A Minibinder for the Branch Migration Protein RuvA

The target is RuvA from Candidatus Uhrbacteria, a subunit of the complex that drives branch migration of Holliday junctions in DNA. Its site for this 92-residue helical minibinder spans helices, loops and a little strand, mixing nonpolar side chains with polar groups.

Target sequence: MIMRLHGTVIDNGVDWMLIDVGGVGYRVDAALALTSQFRKGDEATVWTHEIIRDDKRSIFGFANKDDLELFWKLITVNGVGPKVAQKILGVCPAEEVRRNVAEGSAEFLTKVPGVGKKTAQKIVLELHGSINLDDITDVYAAASIEDKEIIDALTSLGYAPREARDMAASLPEGLKTIEEKIKAVLQTTA

Starting binder: PSERARRELKKILGEVYVLKENYEEDVANSDDPRQVARNYREGLRQLIKRATDTDGDFYNLFDYFENKKDMDEYTFYEFIVVLMMKIMRKLA

Structure prediction before any mutation:
Amino acid sequence: MIMRLHGTVIDNGVDWMLIDVGGVGYRVDAALALTSQFRKGDEATVWTHEIIRDDKRSIFGFANKDDLELFWKLITVNGVGPKVAQKILGVCPAEEVRRNVAEGSAEFLTKVPGVGKKTAQKIVLELHGSINLDDITDVYAAASIEDKEIIDALTSLGYAPREARDMAASLPEGLKTIEEKIKAVLQTTA
Amino acid sequence: PSERARRELKKILGEVYVLKENYEEDVANSDDPRQVARNYREGLRQLIKRATDTDGDFYNLFDYFENKKDMDEYTFYEFIVVLMMKIMRKLA
């Protein structure tokens, strides 16, 4: 099973890459977050999952092992295939997924084609049983209502829960709206 | 990135976050989500352009966006999210 490729990007588009490894060209299906990182001639390392269906081999690629592991968990859910799982991870940062799963909220998934309300709820239930949510639970147990809004926004941008908490704690007083708070916290982070 | 570039990228990130929130709401309330994407196109284009003018690592994203003349609401949303993620990676 091919789980990792390291080679030269010889071509790419919005949703695919062609990676040359020792004279062998591998076509890898990938989300825009990955494909936009590379130009022709760049070295790339991608984490992969192979699917063989009807004599067709498909390779799905991810930037890191954590995304690949989340992909594996997603495709175990009935009604979630590799294409749907890739679309989920293409628009939902892993921390947004973890936050919503911890809250039991499935609505964030229904924006993804092929994910209806029933499938979204099934995903949240299955992931709640299989991913570690302890750090999110600890952060939210200690957070005020106002801090929770900021933490939610920051995790939807991909910040880890403890980072989001620390950023929220550094906000100056007197800010009134969530938009003002988000702008302020983003302007002060290093 | 330089301190000036970091300040500009942080500013862009805040603007993209607001655009993302407004886009999500408008898509949720629309009978024609593809038209919502078309309505937001120039706004997002300017944000990607500003990011690219600040840091050349955004050029591939800008090039892909310019070459995709029409796109569905998911693909448009994907560009929004990827712009944010690339900015955050630069600021990390």

The site takes in target residues 12–14, 31–39, 86–93 and 111–113, along with helices around L157 and L186. All structures and changes in binding are computed, not measured. Each mutant of the binder is compared with the template, the best design up to that point.

The first mutant is E78→A/V82→L, a far looser predicted binder than the template. On binder helix 4, E78 hydrogen-bonds to the backbone of target L32 and rests against L32 and V91, while V82 meets target L32 and A33. Alanine cannot make that side-chain bond, and leucine needs more room. With no reliable pose for the mutant, either could be responsible.

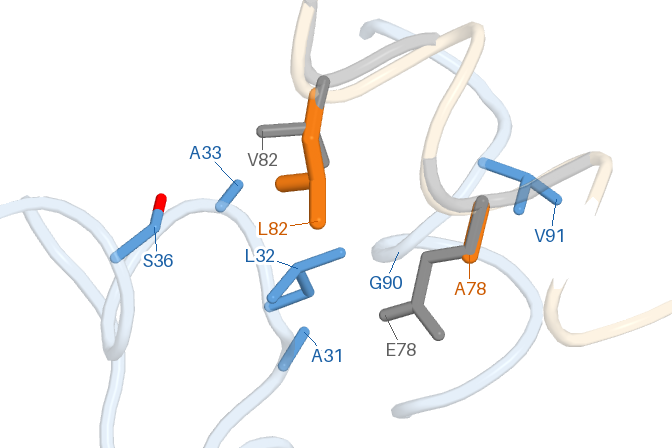
E78→A/V82→L overlaid on the template pose near target L32, A33 and V91, with old side chains gray, new ones orange and target residues blue. Only one of the repeated predictions is pictured each time, with dashes for its possible hydrogen bonds; the text counts only contacts that most of the models share.

The predicted effect of Y77→D/E78→Y is much weaker binding. Binder Y77 lies against target V91 and K111. Aspartate removes its ring, while tyrosine puts bulk in place of E78's carboxylate. Both may disturb the fit around target V91, although the complex cannot be placed reliably.

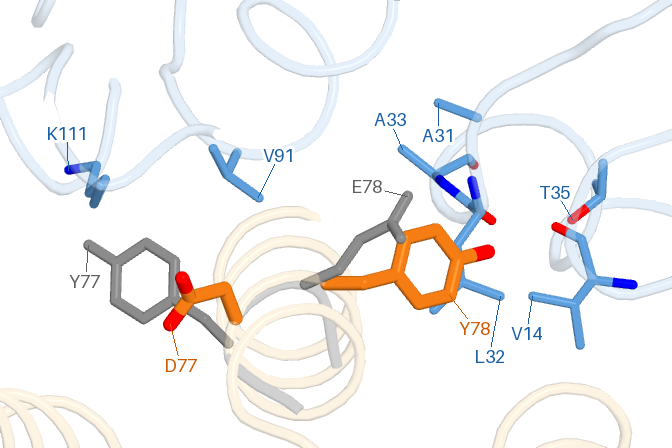
Y77→D/E78→Y overlaid on the template pose near target L32, V91 and K111.

Modeled next is K86→Q, which appears to enhance binding. The helix 4 lysine only grazes target S36 and Q37, whereas glutamine hydrogen-bonds to S36. Its shorter, neutral side chain presumably suits this polar spot better. The mutant becomes the template.

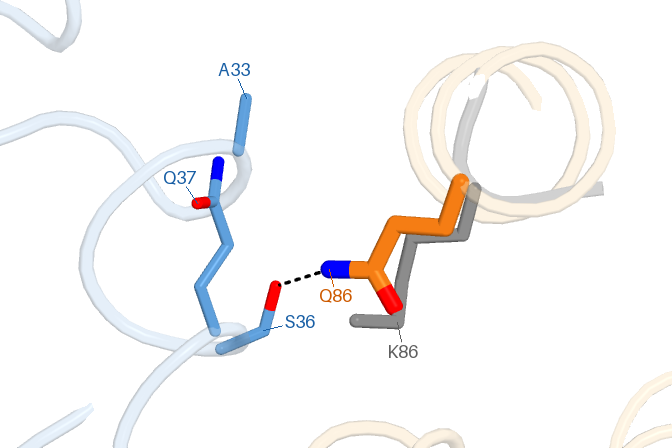
K86→Q beside target S36 and Q37.

With E24→H/V82→I, the predicted binder is far looser. E24, on binder helix 1, only brushes target K111. Isoleucine adds a methyl group where V82 meets target L32 and A33, hinting again at limited space, but without a dependable pose the histidine cannot be cleared.

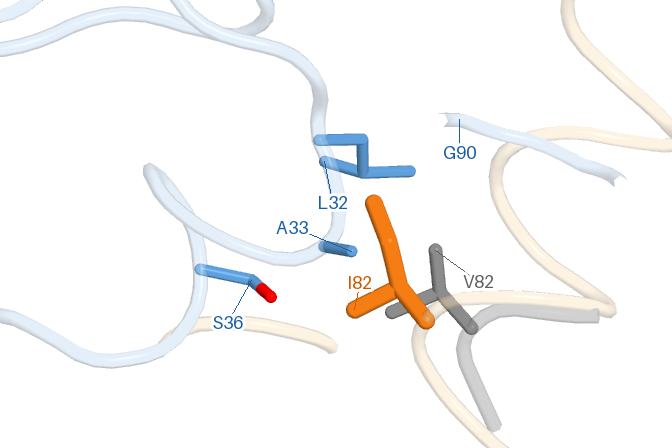
V82→I overlaid on the template pose near target L32 and A33.

Y17→F/E78→K is expected to weaken binding greatly. Binder Y17, on helix 1, lies against target A153, L157 and I182, and phenylalanine keeps its ring. Lysine reverses the charge at binder 78 and cannot accept a backbone hydrogen bond. That seems the harsher change, though no trustworthy pose emerges.

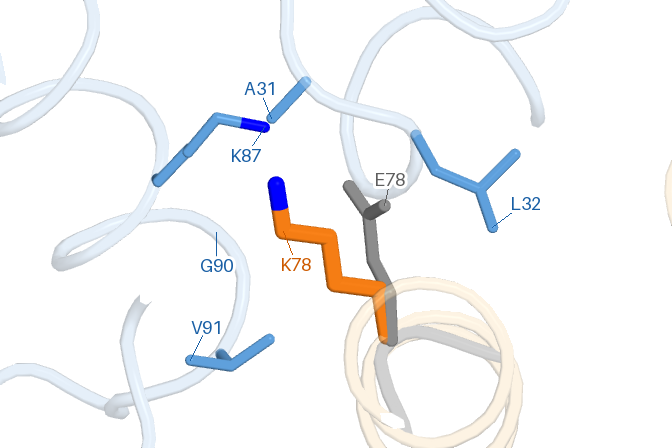
E78→K overlaid on the template pose near target L32, K87 and V91.

In the model, K10→R/R89→E impairs binding. On helix 1, arginine keeps K10's contact with target L186 but loses its bond to the T189 backbone. On helix 4, R89's bond to target Q37 gives way to a glancing contact. Binder Y74 also loses target K87 and V91, so the cost may be spread widely.

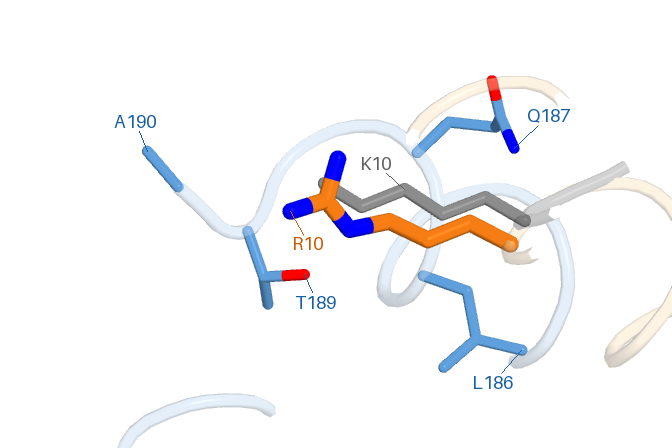
K10→R beside target L186, Q187 and T189.

The mutant E21→S is predicted to bind far more loosely. This helix 1 glutamate has no consistent target contact, and serine merely skims target E179. Elsewhere, binder D57 even gains a salt bridge to target R39. The contacts do not explain the loss.

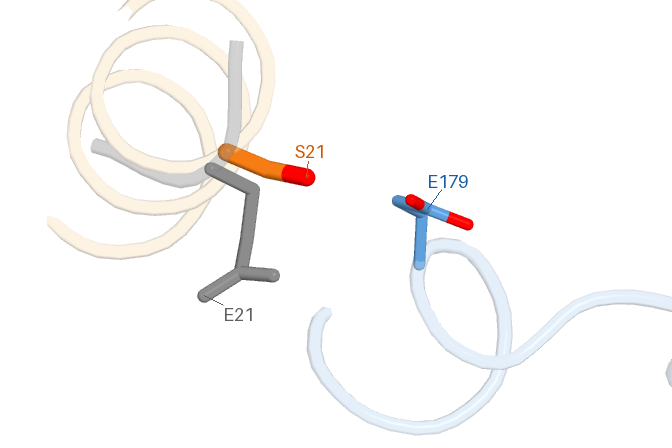
E21→S near target E179.

The computed result of Y59→W/N60→F is much weaker binding. On binder helix 3, Y59 grazes target R39, while N60 touches S36 and R39 and hydrogen-bonds to the F38 backbone. Phenylalanine cannot make that bond, and the larger side chains may crowd this polar edge. The pose remains uncertain.

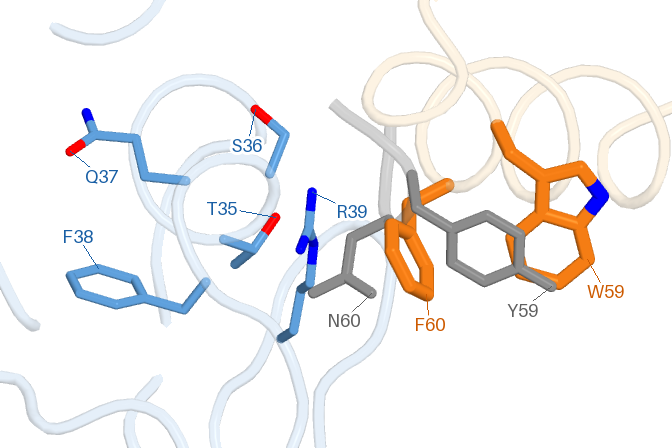
Y59→W/N60→F near target S36, F38 and R39.

When R6→A/Y59→W is modeled, binding appears severely impaired. Alanine gives up R6's faint contact with target A190, and tryptophan settles against target R39. The binder shifts, with K10 and L13 losing target L186 and Y17 losing L157. One new contact may thus come at the expense of helix 1's fit.

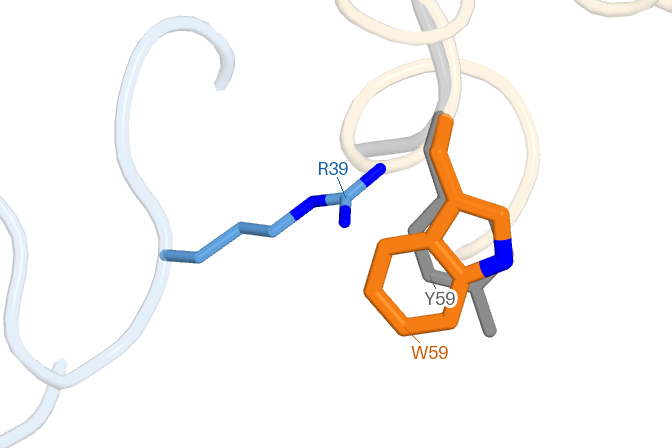
Y59→W beside target R39, with the template laid onto the new pose.

N39→D/Y64→L gives a tighter predicted binder. Binder position 39, on helix 2, makes no lasting target contact either way. On helix 3, leucine gives up Y64's bonds to target N12 and G13 but still touches G13 and S36. Binder K68 and F79 now reach target V14, and binder V81 reaches target P93. The smaller side chain may let its neighbors settle, though its effect is not isolated. Both mutations enter the template.

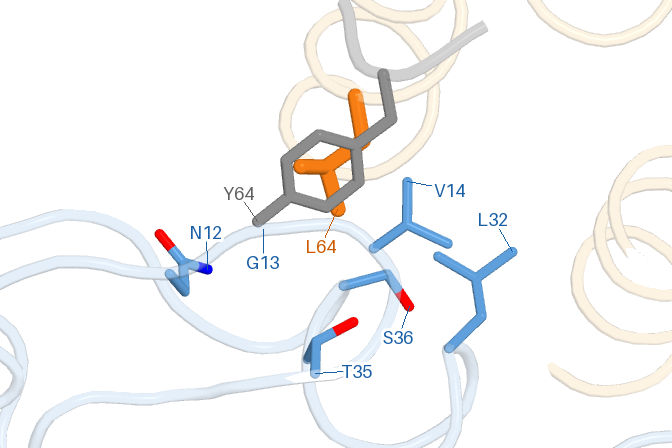
Y64→L near target N12, G13, V14 and S36.

Binding is predicted to weaken with N60→F/L61→A. Phenylalanine loses N60's hydrogen bond to target R39 and only brushes S36. Alanine stays against target S36, with a new bond between backbones, but loses L61's contact with target L32. Helix 3 seems to need the polar group, the leucine's reach, or both.

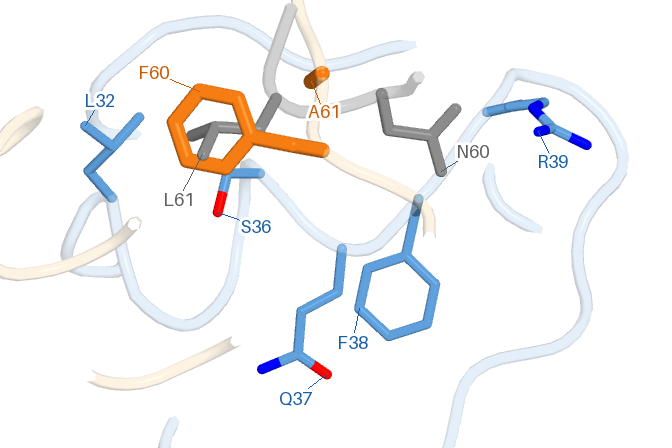
N60→F/L61→A near target L32, S36 and R39.

Modeling L19→M/M85→W suggests enhanced binding. Neither residue at binder 19, on helix 1, steadily touches the target. On helix 4, M85 just reaches target A33 and P93, whereas tryptophan lies against A33, G90, V91, C92, P93 and L157. Its broad ring plausibly fills an underused nonpolar surface, outweighing losses such as binder Y77's bond to target K111. The pair, never tested separately, is carried forward.

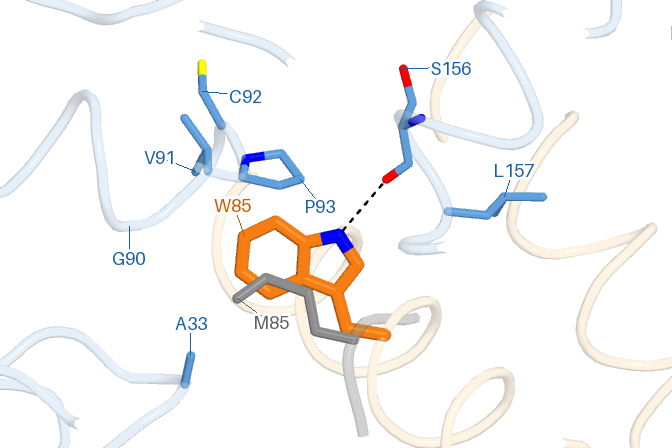
M85→W among target A33, G90, V91, P93 and L157.

For V82→K/M84→I, the prediction is a far looser binder, with no credible pose. Lysine brings length and charge to the valine's place against target L32 and A33. Isoleucine replaces the flexible methionine on target L157 with a stiffer, branched group. Either could spoil the fit.

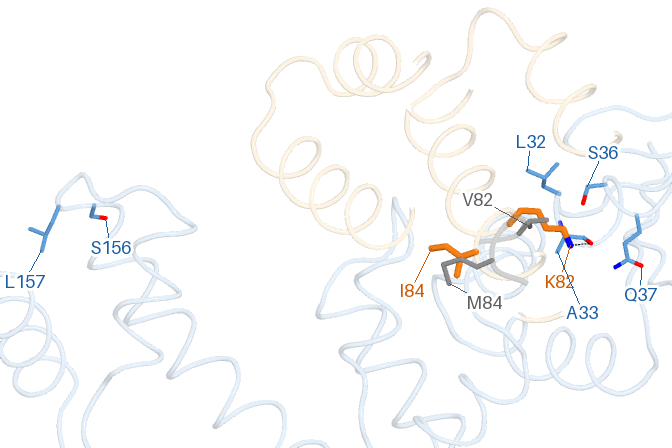
V82→K/M84→I near target L32, A33 and L157.

The expected effect of F79→I/W85→K is much weaker binding. Binder F79 covers target V14 and L32, and W85 covers the patch around target P93. Removing both rings and adding a charge probably undermines these nonpolar contacts, although the new arrangement is unresolved.

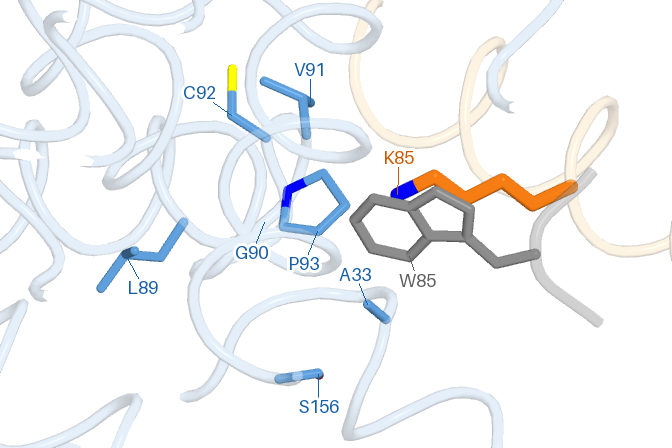
W85→K near target A33, V91 and P93.

In the model, T75→V/E78→K sharply impairs binding and leaves the pose in doubt. On helix 4, T75 scarcely touches target V14, and valine is similar in size. Suspicion again falls on losing E78's bond to the target L32 backbone, though E78 is never changed alone.

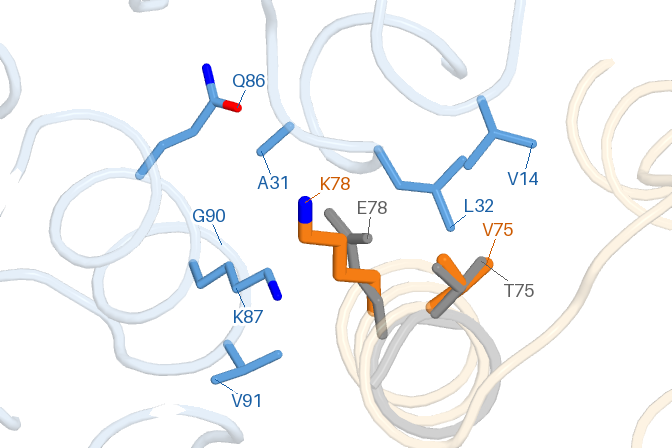
T75→V/E78→K overlaid on the template pose near target V14, L32 and V91.

K10→E/Y17→F is predicted to bind about as tightly as the template, which is retained. Binder position 10 loses target L186 and Q187, and position 17 loses target A153, I178 and I182. These helix 1 contacts may therefore contribute little here. The tolerance also points to E78→K as the main trouble in its earlier pairing with Y17→F, albeit on another template.

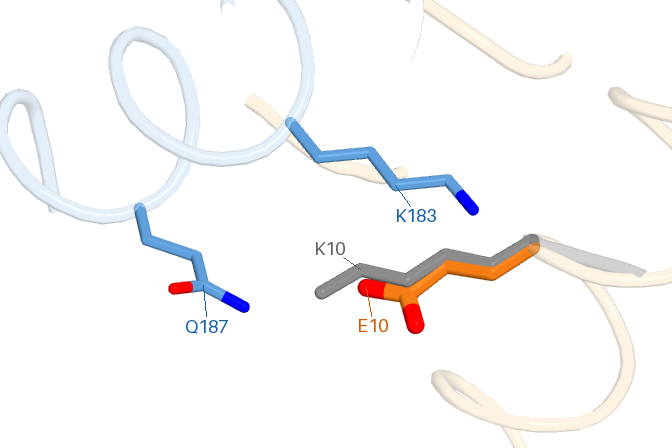
K10→E near target K183 and Q187, with the template laid onto the new pose.

The best design overall carries L19→M/N39→D/Y64→L/M85→W/K86→Q. It is predicted to bind far better than the starting binder, with a confidently modeled interface.

Final binder: PSERARRELKKILGEVYVMKENYEEDVANSDDPRQVARDYREGLRQLIKRATDTDGDFYNLFDLFENKKDMDEYTFYEFIVVLMWQIMRKLA

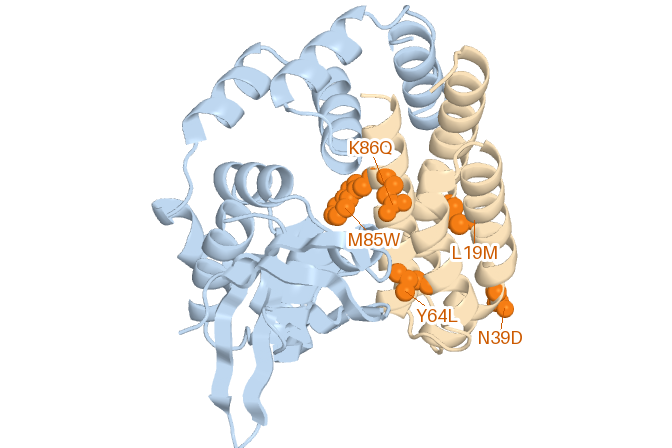
The final complex, with target pale blue, binder pale orange and side chains that differ from the start as orange spheres.

The predictions favor an interface carried by binder helix 4, against target L32, A33, V91, P93 and L157. They favor glutamate at binder 78 to bond with the target backbone, compact valine at 82, tryptophan at 85 and glutamine at 86 for target S36, with Y77, F79 and M84 retained around them. On helix 3, they favor polar N60 beside leucines at 61 and 64. Binder K10 and Y17 seem more negotiable, yet E21 is best kept despite its lack of steady contacts. Although most of the evidence comes from paired mutations, the changes to avoid appear to be replacing E78, enlarging V82, putting charge on the nonpolar face at 82 or 85, and adding aromatic bulk at 59 or 60.